User: What is the target, and where is its site?

Reply: It is a coil-containing protein from Pseudodesulfovibrio, possibly just one domain. The site is mostly helical, with a short loop.

User: Here are the sequences, with the antibody's heavy and light chains each numbered sequentially.

Target: MNENAKIRELEAQVKRLQKDCAEAYQAFGHLSYYFDDDECKDCEKILDNLAAAANGDPRPHDDLHPWPRGKLTYVPDDEE

Starting antibody Fv: VH: EVQLQQSGPVLVKPGASVKISCKASGYTFTDYFMHWVRQSNGKSLEWIGRIYPKPGKASYKHNFKDKASLTVDKSSSTAYMELHSLTSEDSAVYYCARESLDYWGQGTTLTVSS VL: QAVVTQESALTTSPGETVTLTCRSSTGAISAVVLVNWVQEKPDHLFTGLIAGRTNRFPGVPARFSGSLIGDKAALTITGAQTEDEAIYFCALDDVRDVVFGGGTKLTVL

How do they meet?

Reply: The heavy chain gathers around target His30, Tyr33 and Tyr34, while the light chain spans target Ala22 to Gly29 and Glu44 to Asn55. All structures and outcomes here are computed, not measured. Each trial is compared with the template, the best design so far.

User: What does heavy Lys57Leu/light Val95Asn do?

Reply: It is predicted to destabilize the complex, and no reliable pose emerges. Leucine cannot reproduce Lys57's salt bridge to target Asp37 or hydrogen bond to the target Phe35 backbone. Polar asparagine replaces a valine nestled against target Tyr25, Gln26 and Gly29. Either mutation could be responsible.

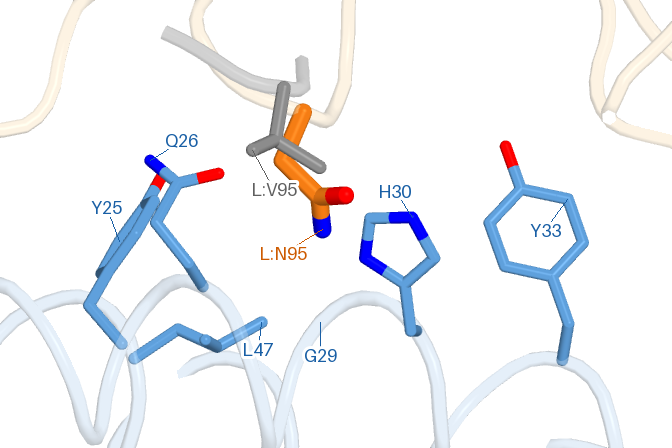
Light Val95Asn near target Tyr25, Gln26 and Gly29, with the old side chain gray, the new orange and the target blue. These views use one predicted model apiece and draw its polar contacts as dashes; a bond that most other predictions lack is treated as absent in the text.

User: And light Val32Ile?

Reply: It is predicted to be harmless. Like valine, isoleucine touches target Ala22, Tyr25 and Ala51 and bonds to Gln26 through its backbone. The extra carbon apparently fits but adds little, so valine stays.

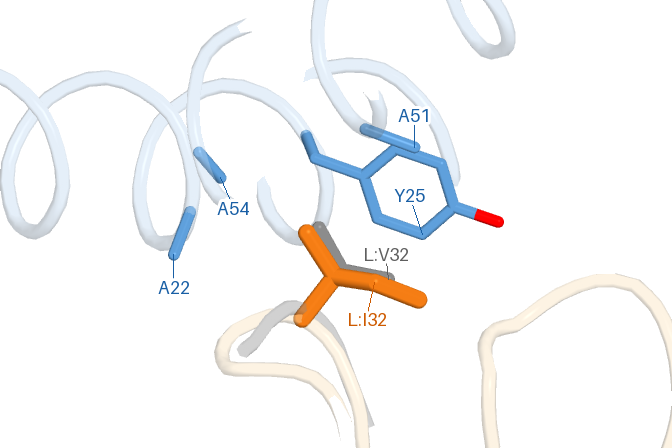
Light Val32Ile beside target Ala22, Tyr25 and Ala51.

User: What about heavy Pro55Leu/light Val32Ile?

Reply: Predicted affinity is lower. In CDR-H2, Pro55 rests against target Tyr33 and Tyr34, whereas leucine reaches only Tyr34. Light Ala31 also loses its backbone hydrogen bond to target Asn55. Since Val32Ile alone is neutral, losing proline is the likely cause.

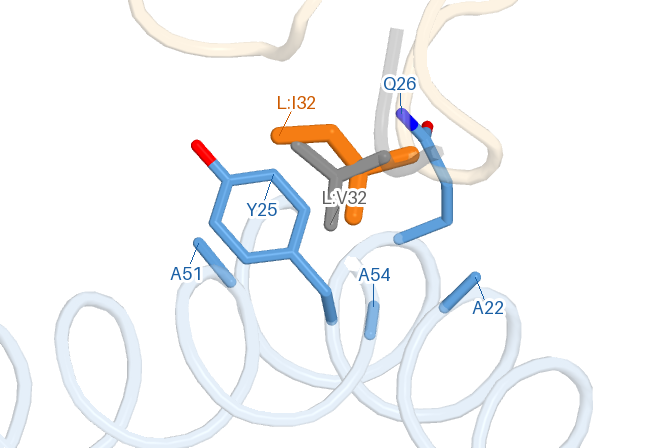
Light Val32Ile with target Ala22, Tyr25, Gln26 and Ala51.

User: How does light Ser30Asn fare?

Reply: Predicted affinity is about unchanged, so serine remains. Serine hydrogen-bonds to target Asn55; asparagine leans on it and bonds to the target Ala51 backbone instead. Light Ala31's bond to Asn55 disappears, so gains and losses may cancel.

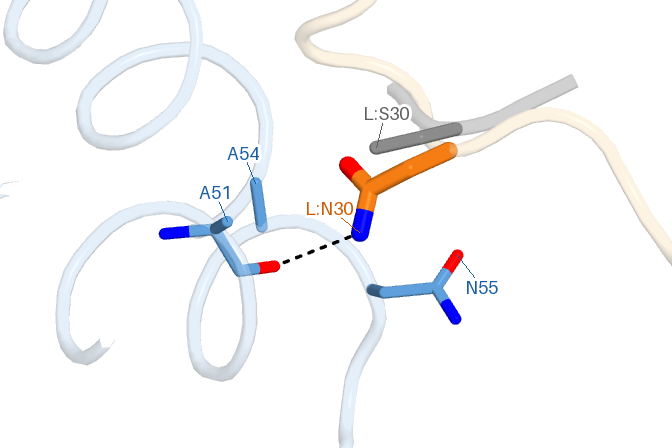
Light Ser30Asn near target Ala51, Ala54 and Asn55.

User: And heavy Pro55Asp?

Reply: This is predicted to be harmful, and the pose becomes uncertain. A charged carboxylate is probably a poor substitute for proline's nonpolar ring against target Tyr33 and Tyr34.

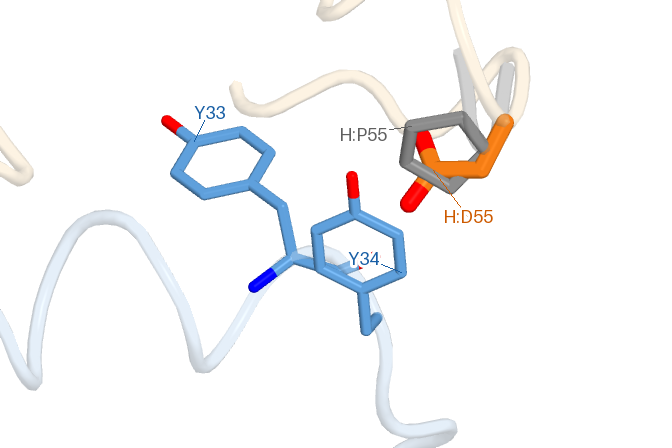
Heavy Pro55Asp, laid onto the earlier design's pose, beside target Tyr33 and Tyr34.

User: What happens with light Ala31Lys/Val32Ser?

Reply: The pair is predicted to destabilize the complex. Lysine keeps alanine's contacts with target Ala54 and Asn55, but serine loses valine's contact with target Ala22. A small polar residue may cover this hydrophobic patch poorly, though neither mutation is isolated.

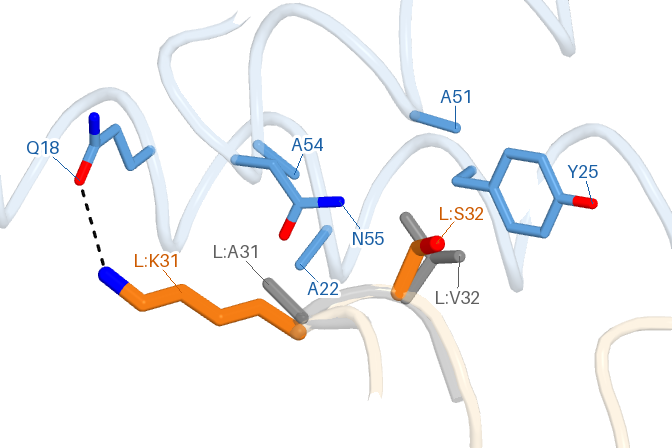
Light Ala31Lys/Val32Ser near target Ala22, Tyr25, Ala54 and Asn55.

User: What about light Val95Ile?

Reply: It is predicted to be helpful and joins the template. This CDR-L3 residue still meets target Tyr25 and Gly29, though no longer Gln26. Glycine leaves room on the helix that a larger hydrophobic side chain may fill better, but the contacts alone don't show why.

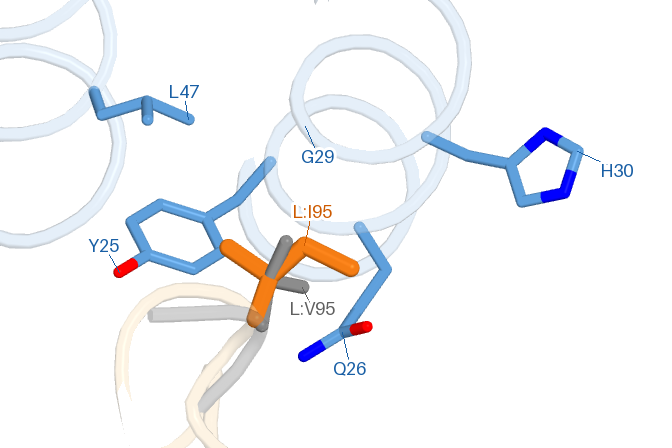
Light Val95Ile beside target Tyr25, Gln26 and Gly29.

User: And heavy Tyr52Phe?

Reply: It is predicted to be harmless, leaving the template unchanged. The ring stays against target Tyr33 and Tyr34 but loses His30, and light Asp93's backbone bond to target Gln26 lapses. The hydroxyl seems dispensable.

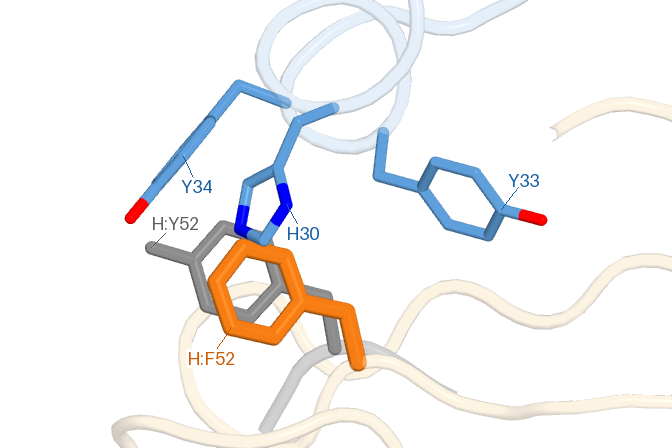
Heavy Tyr52Phe with target His30, Tyr33 and Tyr34.

User: How about heavy Tyr52Leu?

Reply: Predicted affinity holds steady, and tyrosine stays. Leucine preserves the contacts with target His30, Tyr33 and Tyr34, although the light Asp93 bond again goes. An aromatic ring appears unnecessary here.

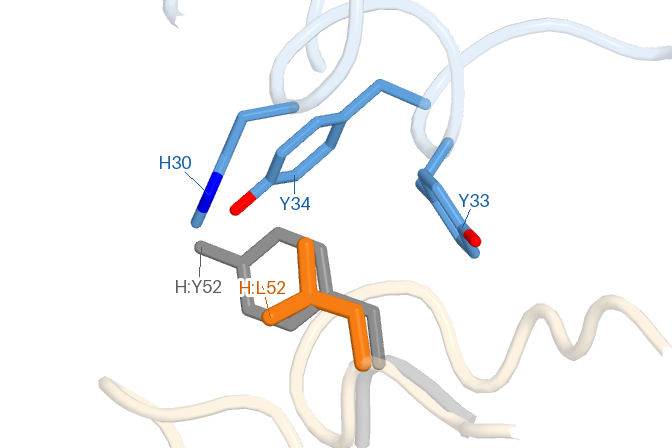
Heavy Tyr52Leu with target His30, Tyr33 and Tyr34.

User: What does heavy Phe33Trp/Tyr52Asp do?

Reply: Predicted affinity is much lower. In CDR-H1, tryptophan keeps phenylalanine's contacts with target His30 and Tyr33, but aspartate trades Tyr52's packing for a hydrogen bond to target Tyr34. Heavy Lys54 leaves Tyr34, Pro55 leaves Tyr33, and Lys57 loses its bond to target Phe35. Charge amid aromatic rings may be costly, though tryptophan's bulk could contribute.

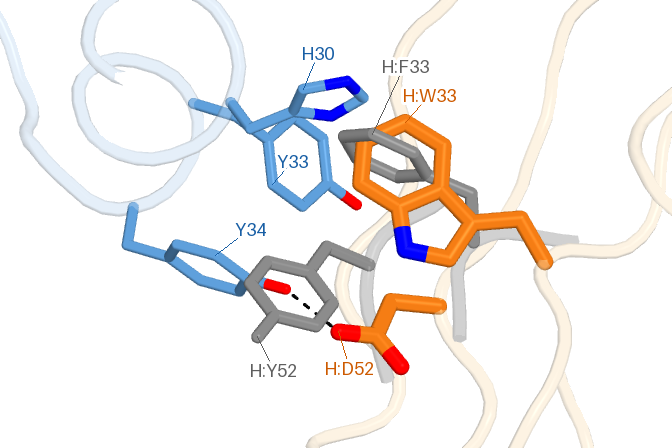
Heavy Phe33Trp/Tyr52Asp near target His30, Tyr33 and Tyr34.

User: And heavy Pro55Ser?

Reply: It is predicted to be harmful. Serine hydrogen-bonds to the target Tyr33 backbone but gives up packing against both target tyrosines. Taken with leucine and aspartate, this suggests that proline's particular shape or rigidity matters.

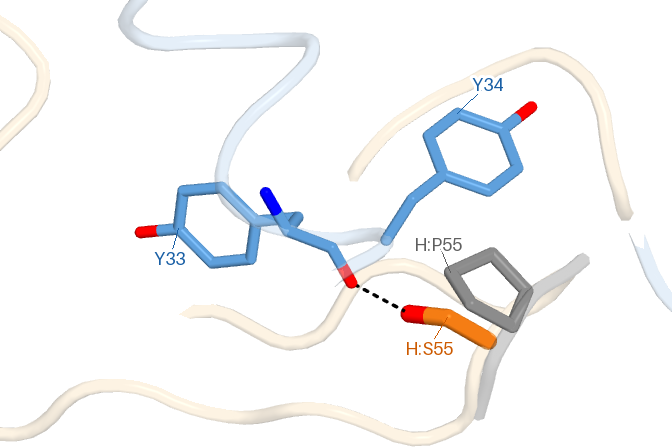
Heavy Pro55Ser beside target Tyr33 and Tyr34.

User: What about heavy Tyr52Ile?

Reply: The mutation is predicted to destabilize the complex. Isoleucine keeps target Tyr33 and Tyr34 but loses His30. Target Tyr33 gains a bond to the light Ile95 backbone while losing heavy Pro55's contact and heavy Ser59's hydrogen bond. Since leucine is tolerated, branching near the backbone may disturb these neighbors.

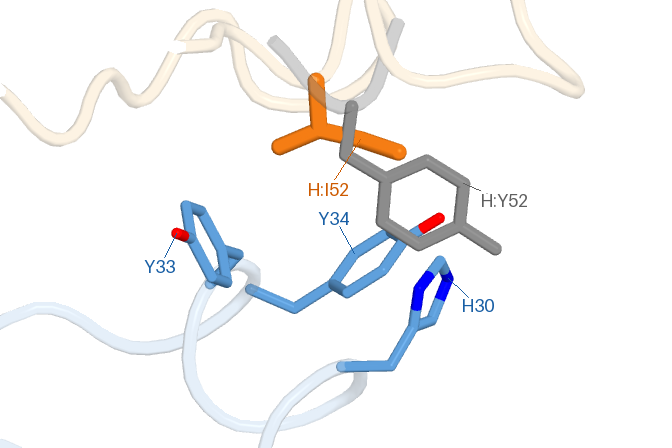
Heavy Tyr52Ile with target His30, Tyr33 and Tyr34.

User: How does heavy Tyr52Phe/light Leu34Val fare?

Reply: Predicted affinity is higher, and both mutations enter the template. Phenylalanine retains target His30, Tyr33 and Tyr34, while valine only grazes target Gln26, which leucine lay against. Tyr52Phe alone is neutral, pointing to Leu34Val or the combination, but the contacts don't explain the gain.

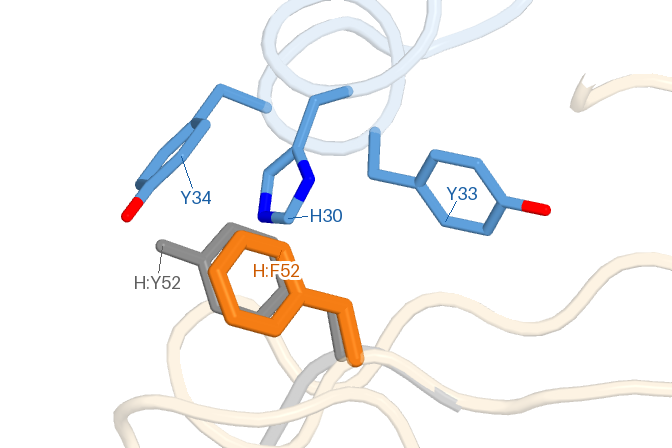
Heavy Tyr52Phe beside target His30, Tyr33 and Tyr34.

User: And light Arg96Asn?

Reply: It is predicted to be very harmful. Arginine forms salt bridges with target Glu44 and Asp48, hydrogen-bonds to Tyr25 and the Glu44 backbone, and lies along Leu47. Asparagine makes no lasting contact, presumably lacking both the reach and the charge for this acidic patch.

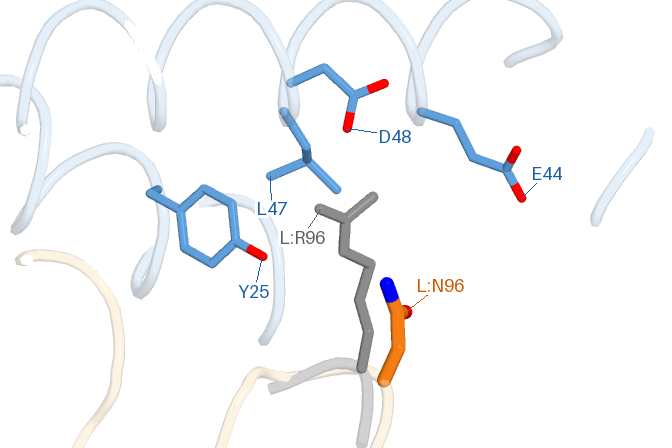
Light Arg96Asn near target Tyr25, Glu44, Leu47 and Asp48.

User: What about light Asp94Ser?

Reply: Predicted affinity is lower. The backbone bond to target Tyr25 survives and light Ile95 gains contacts, but hydrogen bonds vanish between light Arg96 and Tyr25 and between heavy Arg50 and target Tyr33. Aspartate may act indirectly, by organizing its loop.

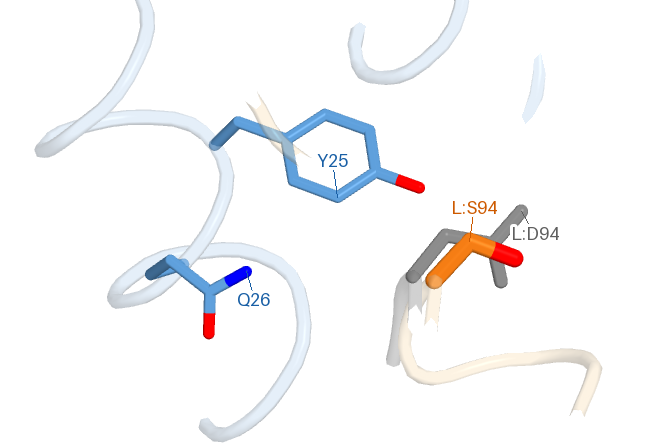
Light Asp94Ser beside target Tyr25 and Gln26.

User: What does heavy Arg50Val do?

Reply: It is predicted to stabilize the complex and is carried forward. Valine gives up arginine's hydrogen bond to target Tyr33 but still touches that residue. Light Ile95 now bonds to Tyr33 through its backbone and contacts target Gln26, while light Asp94 settles against target Tyr25. Removing a long, charged side chain may let CDR-L3 sit closer.

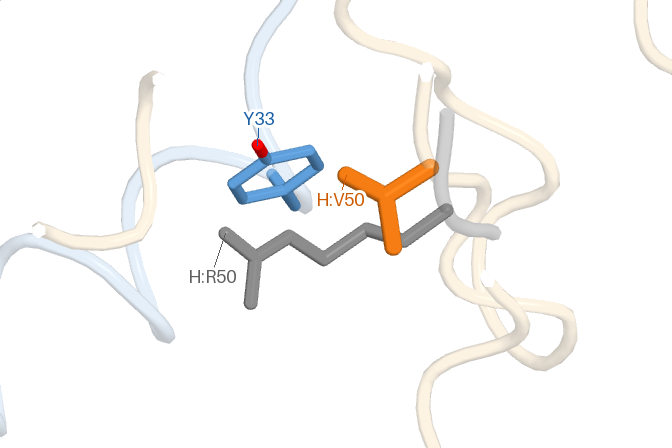
Heavy Arg50Val beside target Tyr33.

User: And light Val32Met?

Reply: Predicted affinity is much lower. Methionine keeps valine's contacts with target Ala22, Tyr25, Gln26 and Ala51, and heavy Lys54 newly touches target Asp77. None of this explains the drop, though a long, flexible side chain may fit less well than valine or isoleucine.

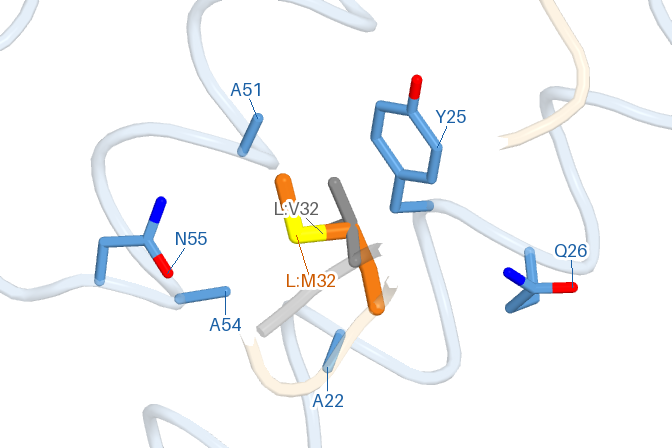
Light Val32Met near target Ala22, Tyr25, Gln26 and Ala51.

User: How about heavy Phe33Leu/light Ile95His?

Reply: The pair is predicted to destabilize the complex severely. Leucine still meets target His30 and Tyr33. Histidine bonds to the target Gly29 backbone and touches Tyr33, but loses isoleucine's packing against Tyr25, Gln26 and His30. Hydrogen bonds from heavy Ser59 and light Arg96 to the target's Tyr33 and Tyr25 also go. Lost hydrophobic cover is a plausible cause, but the mutations aren't separated.

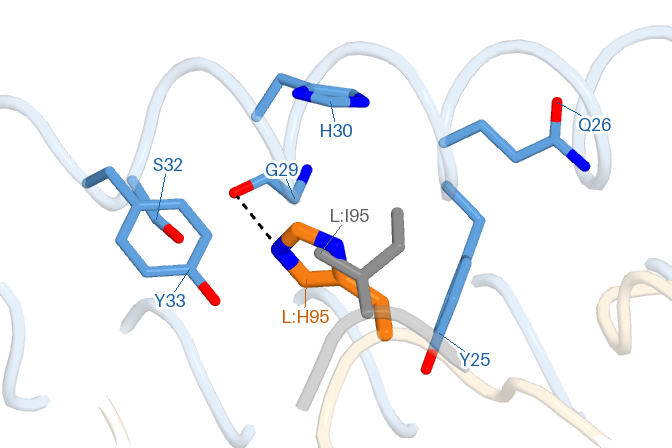
Light Ile95His near target Tyr25, Gln26, Gly29, His30 and Tyr33.

User: Which design comes out best?

Reply: The one with heavy Arg50Val/Tyr52Phe and light Leu34Val/Val95Ile. Its predicted affinity is much higher than the starting antibody's, and its modelled interface is moderately confident.

Final sequence: VH: EVQLQQSGPVLVKPGASVKISCKASGYTFTDYFMHWVRQSNGKSLEWIGVIFPKPGKASYKHNFKDKASLTVDKSSSTAYMELHSLTSEDSAVYYCARESLDYWGQGTTLTVSS VL: QAVVTQESALTTSPGETVTLTCRSSTGAISAVVVVNWVQEKPDHLFTGLIAGRTNRFPGVPARFSGSLIGDKAALTITGAQTEDEAIYFCALDDIRDVVFGGGTKLTVL

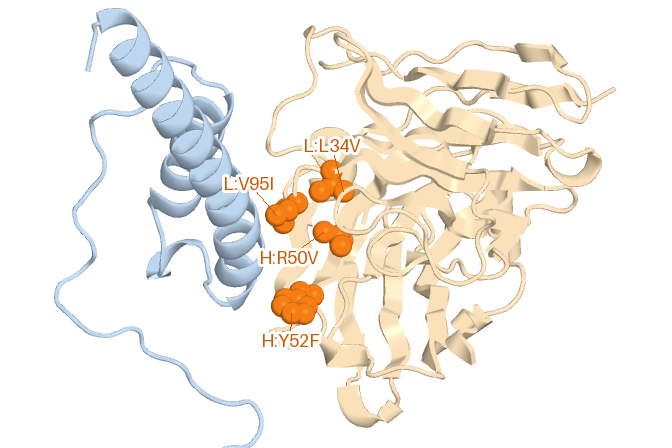
The final complex, with the target pale blue, the antibody pale orange and side chains differing from the start as orange spheres.

User: What does this target want from a binder?

Reply: The predictions favor nonpolar cover over target His30, Tyr33 and Tyr34: valine at heavy 50, proline at heavy 55, and phenylalanine, tyrosine or leucine at heavy 52. Heavy Phe33 and Lys57, the partner of target Asp37, are retained, though neither is tested alone.

Around target Tyr25, they favor compact, branched hydrophobes: isoleucine at light 95 and valine or isoleucine at light 32. Light Val34 is favored alongside heavy Phe52. Target Glu44 and Asp48 call for the long, positive light Arg96, with Asp94 nearby, while light 30 accepts serine or asparagine.

The predictions argue against replacing heavy Pro55, light Asp94 or light Arg96, against isoleucine at heavy 52 or methionine at light 32, and, more tentatively, against trading hydrophobic packing for a new hydrogen bond.